The nanobody in these designs covers a patch of small ribosomal subunit protein uS8 (from Theria) made of an exposed loop, the helix that follows it and some neighbouring strand surface. Aromatic and aliphatic side chains lie in the middle, with charged ones around the rim. All structures and outcomes here are computed, and none comes from a binding experiment.

Target sequence: MLHMNVLADALKSINNAEKRGKRQVLIRPCSKVIVRFLTVMMKHGYIGEFEIIDDHRAGKIVVTLTGRLNKCRVISPRFDVQLQDLEKWQNNLLPSHQSGFIVLTTSAVIMDHEEVRRKHTGGKILGLFF

Starting nanobody (VHH): QVQLVESGGGLVQAGGSLRLSCAASGFTSGFRIDHWYRQAPGKEREWVAAISSPGGYTHYADSVKGRFTISRDNAKNTVYLQMNSLKPEDTAVYYCNVLLIEYDGDAYDYWGQGTQVTVSA

Here is the predicted structure of the unmutated complex.
Amino acid sequence: MLHMNVLADALKSINNAEKRGKRQVLIRPCSKVIVRFLTVMMKHGYIGEFEIIDDHRAGKIVVTLTGRLNKCRVISPRFDVQLQDLEKWQNNLLPSHQSGFIVLTTSAVIMDHEEVRRKHTGGKILGLFF
Amino acid sequence: QVQLVESGGGLVQAGGSLRLSCAASGFTSGFRIDHWYRQAPGKEREWVAAISSPGGYTHYADSVKGRFTISRDNAKNTVYLQMNSLKPEDTAVYYCNVLLIEYDGDAYDYWGQGTQVTVSA
């Protein structure tokens, strides 16, 4: 099972729902990676709250949309980008230096590029939103 | 627009080497990930390797790690796959793919026509 395919599908569904002006979107299946990615987006106010629904299978997520999100997407594969190169990735992937976030993963934690810099940690590129 | 042409495939004995090339034309600016995929008869297409621009970061499928090397010559706008220690299970049509991500977040996939690699026992 490729977790990136599931996350990519989830983020595509969110993009489509925002483009159509929907107030909510249903994501299936639920996964830890999806939940953690959504948590970063919610932290920065790009989406509203989301609810995890246990359907005794792979689960579902109902995400509240605020209309603030322009794009979210997975970057695949998960390149192991050094901290010193992160600004280059920001400049190439985000619409401006002060707009949007690159999302990275470490062994157990998903965080944005600002948190990665503060903690001086390494990470693999997972995706972006803005 | 981007056109991709693969070359370098052929018949090789197990343990041998081949170098695949993917020449790109119609280059545009933006974030770019070059990929190699392969598809064996009767199987689904599988990802093999990737290289980013900028940064030249690489990533490999577990099945080819240590045997295959992806690289790019920016002056020739060409991506290479050096395949060493080839095994019969590496037999497939190999495809190059360019994922171009523009500054507005839209992404475009471009595919080559494929080149056949056959590894005899």
């Amino acid at each position: 099972m490729l977790h990136m395919n599931v996350l990519a599908d989830a983020l595509k569904s969110i993009n489509n729902a925002e483009k159509r002006g929907k107030r909510q979107v249903l994501i299936r299946p639920c996964s830890k990676v999806i939940v953690r990615f959504l948590t970063v987006m919610m932290k920065h106010g790009y989406i509203g709250e989301f609810e995890i629904i246990d359907d005794h299978r792979a689960g579902k997520i109902v995400v509240t949309l605020t209309g603030r999100l322009n794009k979210c997407r997975v970057i695949s594969p998960r390149f192991d980008v050094q901290l010193q190169d992160l600004e280059k990735w920001q400049n190439n992937l985000l619409p401006s230096h002060q707009s949007g976030f690159i999302v990275l993963t470490t062994s157990a934690v998903i965080m944005d590029h600002e948190e990665v810099r503060r903690k001086h940690t390494g990470g693999k590129i997972l995706g972006l939103f803005f | 627009q981007v056109q991709l042409v693969e070359s370098g495939g052929g018949l090789v004995q197990a343990g041998g080497s081949l170098r695949l090339s993917c020449a790109a034309s119609g280059f545009t600016s933006g974030f770019r990930i070059d990929h190699w995929y392969r598809q064996a008869p009767g199987k689904e297409r599988e990802w093999v390797a990737a290289i980013s621009s900028p940064g030249g970061y690489t990533h490999y499928a577990d099945s080819v790690k240590g045997r295959f090397t992806i690289s790019r010559d920016n002056a020739k706008n060409t991506v290479y796959l050096q395949m060493n220690s080839l095994k019969p299970e590496d037999t497939a049509v190999y495809y190059c793919n360019v994922l171009l991500i523009e500054y507005d977040g839209d992404a475009y996939d471009y595919w080559g026509q494929g080149t056949q690699v056959t590894v005899s026992a």

Numbering runs sequentially along each chain rather than following an antibody scheme. At the start, the binder's CDR2 lies across the target's loop around Pro77 and Phe79 and reaches Trp89 in the helix. CDR1 touches both loop and helix, while CDR3 extends to the target's Lys71 and Arg73. All mutations are in the binder, and each variant is built on and compared with the running best, initially the starting design.

## Variant 1: Pro54→Ser/Tyr57→Lys

Both positions are in CDR2. Pro54 rests against the target's Asn92. Tyr57 packs against the target's Phe79, Asp80, Val81, Asp85 and Trp89, and hydrogen-bonds to Asp85 and the Gln82 backbone.

This variant underperforms badly in silico, with no reliable binding pose. Lysine could in principle pair with the nearby aspartates, but it probably cannot replace a flat ring with a well-placed hydroxyl. Serine may share the blame.

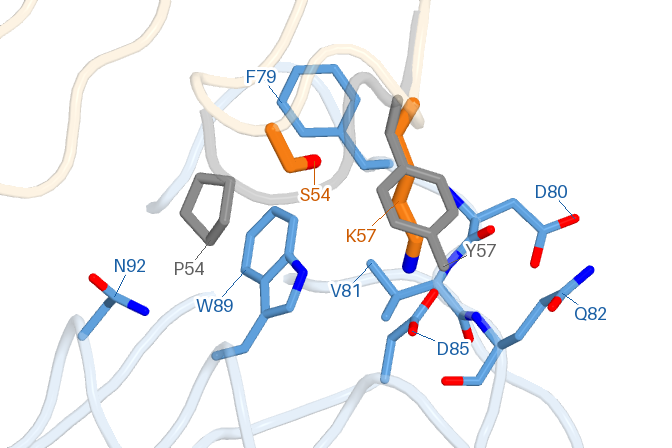
Tyr57→Lys and Pro54→Ser laid onto the earlier pose near the target's Phe79, Asp85, Trp89 and Asn92, with old side chains gray, new ones orange and target residues blue. Dashes in these pictures mark polar contacts in a single prediction; the text goes by what most predictions agree on, which may be fewer bonds.

## Variant 2: Phe31→Tyr/Gly105→Asp

Phe31 in CDR1 lies against the target's Trp89, Asn92 and Leu93. Gly105 in CDR3 hydrogen-bonds through its backbone to the target's Arg73.

The pair is predicted to impair binding severely, and the model cannot place the nanobody with confidence. The added hydroxyl may be awkward in a largely nonpolar contact, or aspartate may restrict a loop that relies on glycine's flexibility.

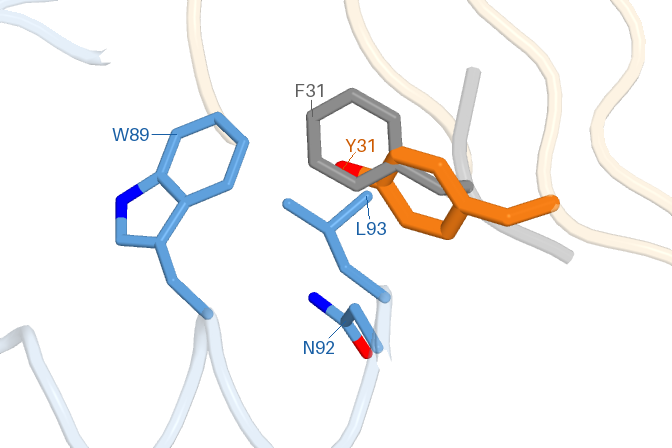
Phe31→Tyr beside the target's Trp89, Asn92 and Leu93.

## Variant 3: Ile51→Trp/Gly105→Asp

Ile51 in CDR2 only grazes the target's Phe79, and Gly105 makes the backbone bond to the target's Arg73.

Predicted binding diminishes sharply, and no credible pose emerges. Position 51 usually points into a nanobody's core, where tryptophan may be too large. Aspartate at 105 looks attractive beside a basic patch, but neither variant carrying it suggests a benefit.

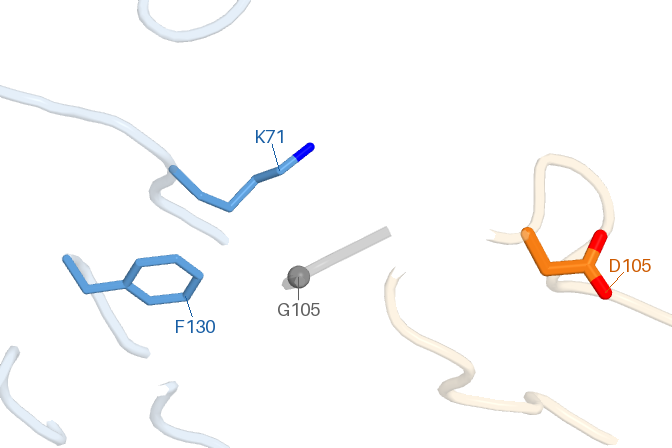
Gly105→Asp laid onto the earlier pose near the target's Lys71 and Phe130.

## Variant 4: Tyr57→Arg/Ile101→Leu

Tyr57 spans the target's loop and helix, from Phe79 to Trp89. Ile101 in CDR3 packs against the target's Leu93.

In silico the variant falls far short of the running best and has no dependable pose. Leucine is a conservative swap, so I suspect arginine more: its charge suits the target's Asp85, but its flexible chain is a poor copy of the ring.

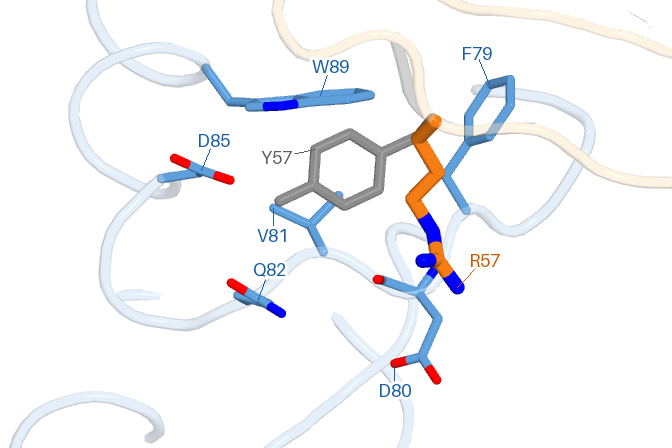
Tyr57→Arg laid onto the earlier pose among the target's Phe79, Asp80, Asp85 and Trp89.

## Variant 5: Tyr57→Leu/Ala107→Pro

Tyr57 provides both packing and hydrogen bonds, whereas Ala107 in CDR3 just brushes the target's Arg73.

These mutations are predicted to impair binding heavily, leaving the docking uncertain. Leucine keeps some hydrophobic bulk, but its side chain cannot hydrogen-bond to the target's Asp85 or Gln82. Proline could also distort CDR3.

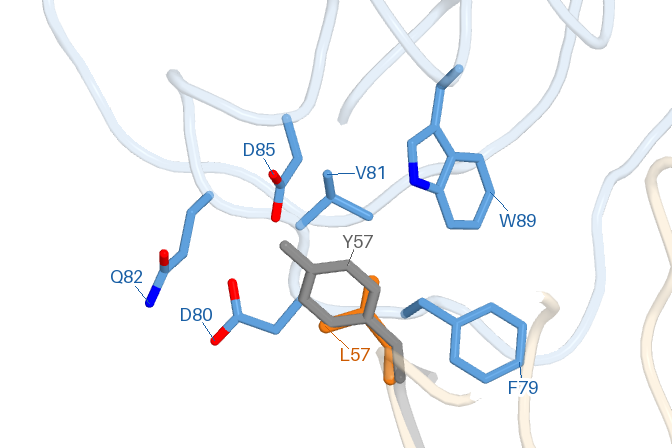
Tyr57→Leu laid onto the earlier pose near the target's Phe79, Gln82, Asp85 and Trp89.

## Variant 6: Tyr57→His/Gly105→Asp

Tyr57 bonds to the target's Gln82 and Asp85, and Gly105 to its Arg73.

The variant underperforms by a wide margin in silico and gives no trustworthy pose. Histidine is aromatic and polar, but shorter than tyrosine. Since Gly105→Asp is present too, its own effect is hard to judge.

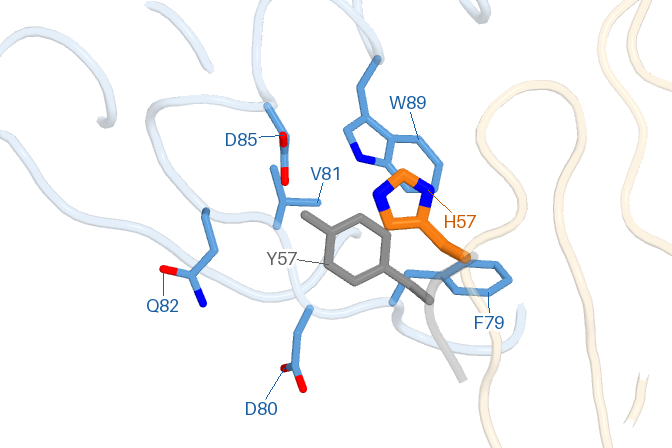
Tyr57→His beside the target's Phe79, Gln82, Asp85 and Trp89.

## Variant 7: Pro54→Val/Glu102→Asp

Pro54 touches the target's Asn92, while Glu102 in CDR3 has no lasting contact with the target.

This combination is predicted to improve binding and becomes the running best, so both mutations carry forward. Val54 packs against the target's Lys88 and Trp89 as well as Asn92, although the binder's Phe31 loses touch with Asn92. Asp102 makes no steady contact either. A branched nonpolar side chain covering more of the helix is the likeliest explanation, but valine is not tested alone.

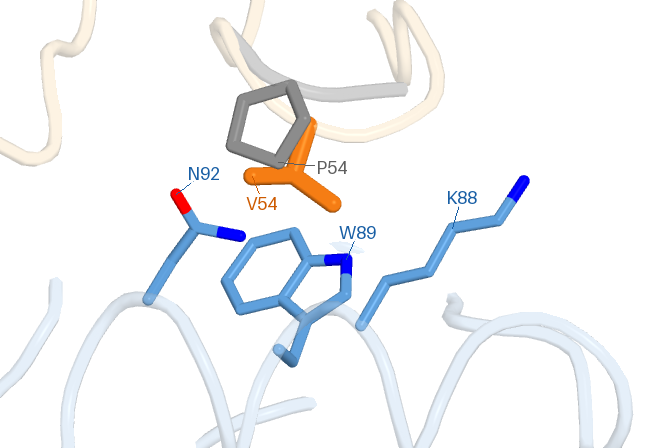
Pro54→Val next to the target's Lys88, Trp89 and Asn92.

## Variant 8: Ile33→Met/Gly105→Tyr

Ile33 in CDR1 packs against the target's Phe79, and Gly105 still bonds to the target's Arg73.

A steep drop in binding is predicted, with no convincing pose. Tyrosine adds a large ring where there was no side chain, which may crowd the CDR3 loop. Flexible methionine may also support Phe79 less well than branched isoleucine.

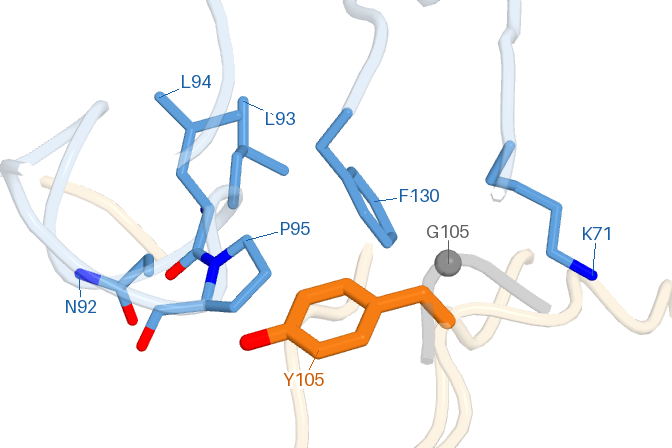
Gly105→Tyr near the target's Lys71, Leu93, Pro95 and Phe130.

## Variant 9: Ile33→Phe/Ile51→Phe

Both isoleucines are near the target's Phe79, with Ile33 packed against it and Ile51 at the fringe.

The variant is predicted to diminish binding drastically, and its placement is unresolved. The new rings are hydrophobic like the residues they replace, so shape is the likelier problem: they may overfill the space around Phe79 or disturb the binder's core.

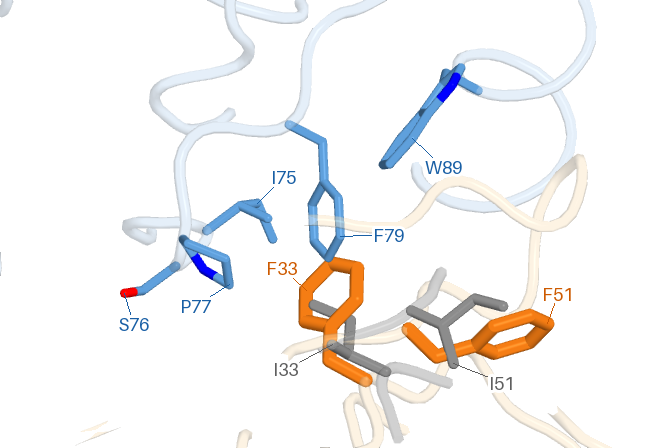
Ile33→Phe and Ile51→Phe near the target's Ile75, Pro77, Phe79 and Trp89.

## Variant 10: Phe31→Tyr/Thr58→Pro

In the running best, Phe31 contacts the target's Trp89 and Leu93. Thr58 in CDR2 skims the target's Phe79.

Here the design underperforms severely in silico, without a settled pose. Tyrosine at 31 has now fared badly with different partners, which casts suspicion on its hydroxyl. However, proline removes a backbone NH and could deform the strand between the binder's Tyr57 and His59.

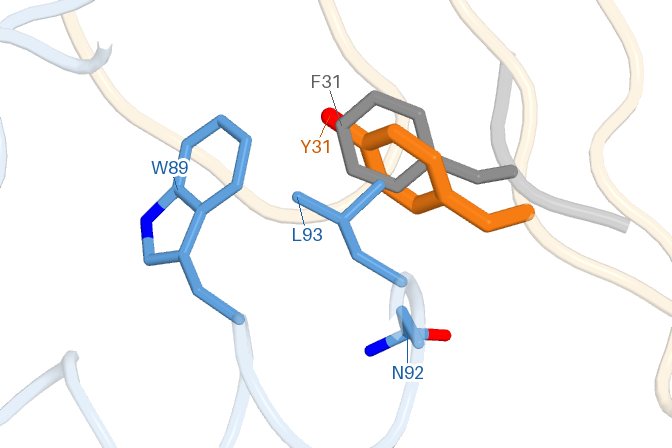
Phe31→Tyr against the target's Trp89, Asn92 and Leu93.

## Variant 11: Ile51→Leu/Tyr57→His

Ile51 has only marginal contact with the target's Phe79, while Tyr57 sits against the target's loop and helix and bonds to both.

The mutations are predicted to impair binding greatly, though there is a pose to inspect. His57 still packs against the target's Phe79, Val81, Asp85 and Trp89 and bonds to Asp85. It loses the Asp80 contact and the bond to the Gln82 backbone. Leu51 remains marginal, and the binder's Phe31 regains the target's Asn92. The smaller ring apparently lacks the reach to do tyrosine's whole job, although leucine may cost something too.

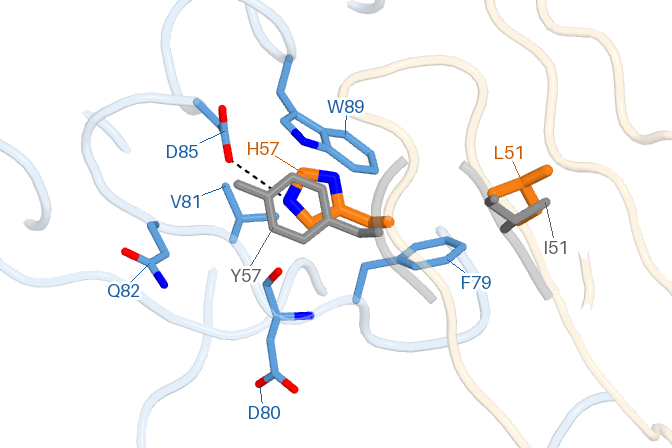
Tyr57→His and Ile51→Leu with the target's Phe79, Asp80, Gln82, Asp85 and Trp89.

## Variant 12: Phe31→Met/Tyr57→Gln

Phe31 lies on the target's Trp89 and Leu93, and Tyr57 meets Trp89 and Phe79 alongside its polar partners.

Computed binding is far weaker, and no pose is well supported. Methionine stays nonpolar and glutamine can hydrogen-bond, but neither offers a rigid aromatic face. Removing both rings around Trp89 plausibly costs too much packing.

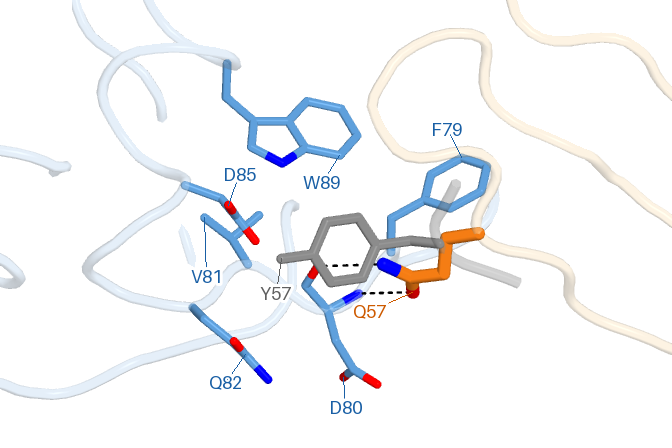
Tyr57→Gln near the target's Phe79, Gln82, Asp85 and Trp89.

## Variant 13: Tyr103→Gly/Gly105→Pro

In the running best, Tyr103 in CDR3 lightly touches the target's Asn91, Asn92, Pro95 and Phe130. Gly105 has its backbone bond to the target's Arg73.

This variant underperforms in silico, though less heavily than the other substitutions at 105. Gly103 keeps only a glancing contact with the target's Phe130, and Pro105 makes a backbone bond to Lys71 instead of Arg73. The binder's Phe31 picks up the target's Asn92. The loop seems able to rearrange, but the new bond apparently does not make up for what is lost.

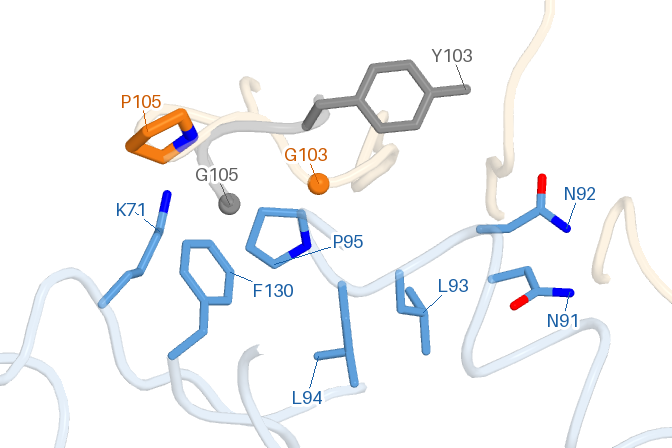
Gly105→Pro and Tyr103→Gly near the target's Lys71, Asn92, Pro95 and Phe130.

## Variant 14: His59→Tyr/Asp104→Thr

His59 in CDR2 packs against the target's Pro77 and Phe79. Asp104 in CDR3 is in loose contact with the target's Lys71 and Phe130.

The prediction is for much impaired binding, with no clear docking arrangement. Tyrosine may be too long to sit against the target's loop, and threonine removes a negative charge near Lys71. Either could be responsible.

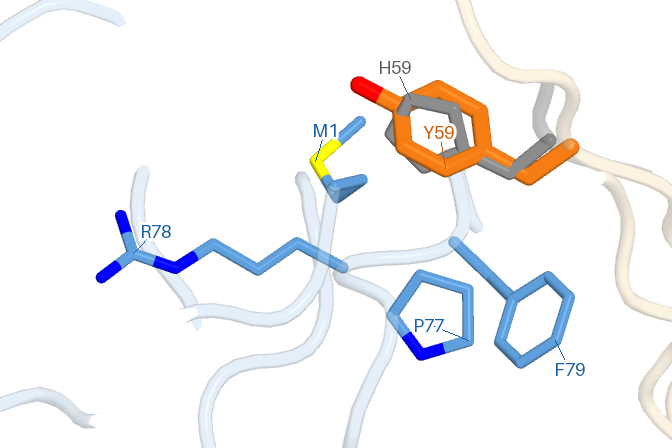
His59→Tyr beside the target's Pro77, Arg78 and Phe79.

## Variant 15: Ile51→Val/Ile101→Pro

Ile51 grazes the target's Phe79, and Ile101 packs against its Leu93.

Together these are predicted to diminish binding. Val51 stays peripheral, while Pro101 hardly reaches Leu93. Elsewhere the binder's Val54 loses the target's Asn92, Phe31 gains it, and Gly105 loses its bond to Arg73. Proline probably both shortens the hydrophobic contact and shifts the rest of CDR3.

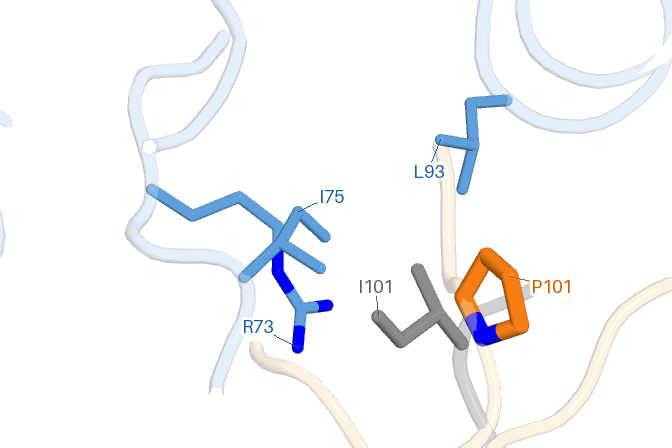
Ile101→Pro near the target's Arg73, Ile75 and Leu93.

## Variant 16: Tyr57→Gly/Ile101→Val

Tyr57 covers the target's surface between Phe79 and Trp89, and Ile101 meets its Leu93.

The variant underperforms dramatically in silico, and the model finds no secure pose. Glycine removes the entire tyrosine side chain, probably the larger loss, while valine trims the group that reaches Leu93.

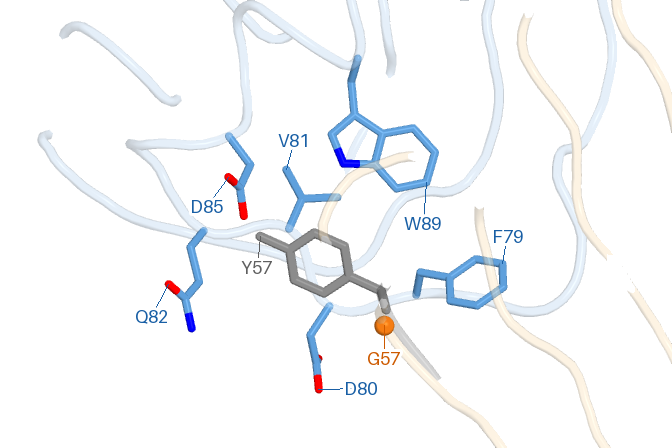
Tyr57→Gly with the target's Phe79, Val81, Asp85 and Trp89.

## Variant 17: Arg32→Tyr/Asp34→Met

Both residues are in CDR1, and neither touches the target consistently.

The pair is predicted to boost binding, and this variant takes over as the running best with both mutations kept. Tyr32 and Met34 make no steady target contact either, though the binder's Phe31 regains the target's Asn92. That contact also returns in variants that underperform, so the contacts do not explain the gain. One possibility is that replacing charged residues with better-packing ones steadies CDR1, especially as position 34 normally faces inward.

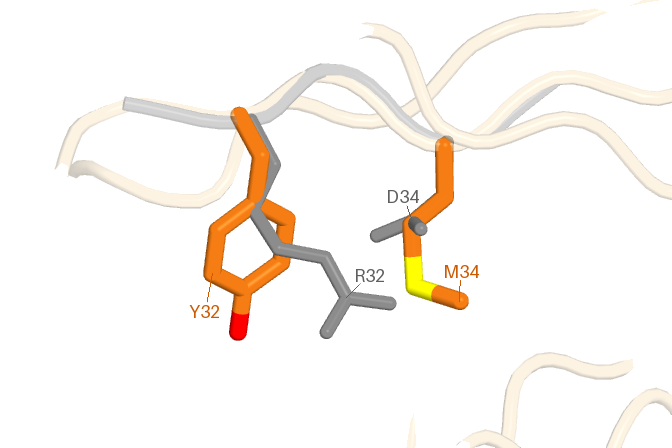
Arg32→Tyr and Asp34→Met, with no target residue close enough to be drawn.

## Variant 18: Ile51→Leu/Tyr57→Asn

Ile51 still just brushes the target's Phe79, and Tyr57 retains its packing and its bonds to the target's Gln82 and Asp85.

Binding is predicted to diminish greatly. Asn57 touches the target's Phe79 and Trp89 and bonds to the Asp80 backbone, but loses Val81, Gln82 and Asp85. Leu51 remains marginal, and the binder's Val54 loses a backbone bond to the target's Trp89. As with histidine, a shorter side chain seems to fill only part of tyrosine's site.

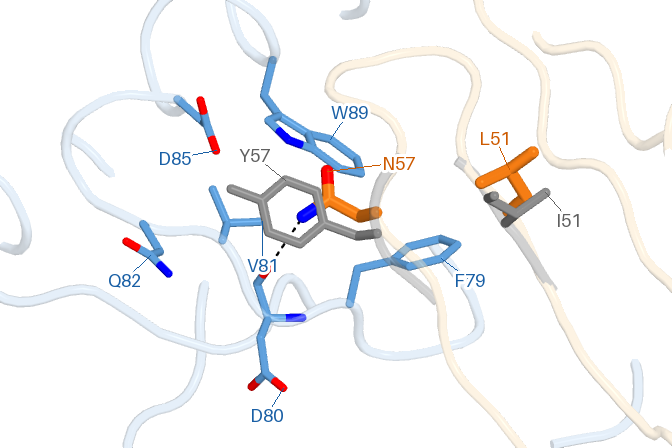
Tyr57→Asn and Ile51→Leu near the target's Phe79, Asp80, Asp85 and Trp89.

## The best design and the target's preferences

The overall best is variant 17, carrying Arg32→Tyr/Asp34→Met/Pro54→Val/Glu102→Asp. It far outperforms the starting design in silico, although its modelled interface is only moderately confident.

Final sequence: QVQLVESGGGLVQAGGSLRLSCAASGFTSGFYIMHWYRQAPGKEREWVAAISSVGGYTHYADSVKGRFTISRDNAKNTVYLQMNSLKPEDTAVYYCNVLLIDYDGDAYDYWGQGTQVTVSA

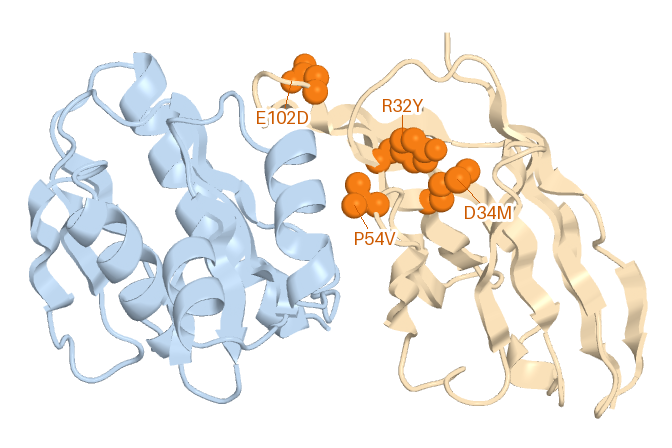
The whole final complex, with the target pale blue, the binder pale orange and the side chains that differ from the start as orange spheres.

The predictions favor a close fit around the target's Phe79 and Trp89. The strongest case is for the binder's Tyr57, whose ring packs against both and which hydrogen-bonds to Asp85 and the Gln82 backbone. Every variant replacing it does far worse, though each also carries a second mutation. The binder's Ile33, Trp47, Ala50, Ser52 and His59 complete the packing around the target's Pro77 and Phe79.

Along the target's helix, the predictions favor nonpolar binder residues: Phe31 against Trp89, Asn92 and Leu93, Ile101 against Leu93, and Val54 against Lys88, Trp89 and Asn92, with a backbone bond to Trp89. At the basic edge, the best design keeps Gly105 bonded to the target's Arg73 and Asp106 in a salt bridge with Lys71. Away from the interface, Tyr32 and Met34 are favored as a pair.

The same paired evidence argues against replacing Tyr57 or Gly105, adding a hydroxyl at 31, putting larger rings at 33, 51 or 59, and introducing proline at 58 or in CDR3.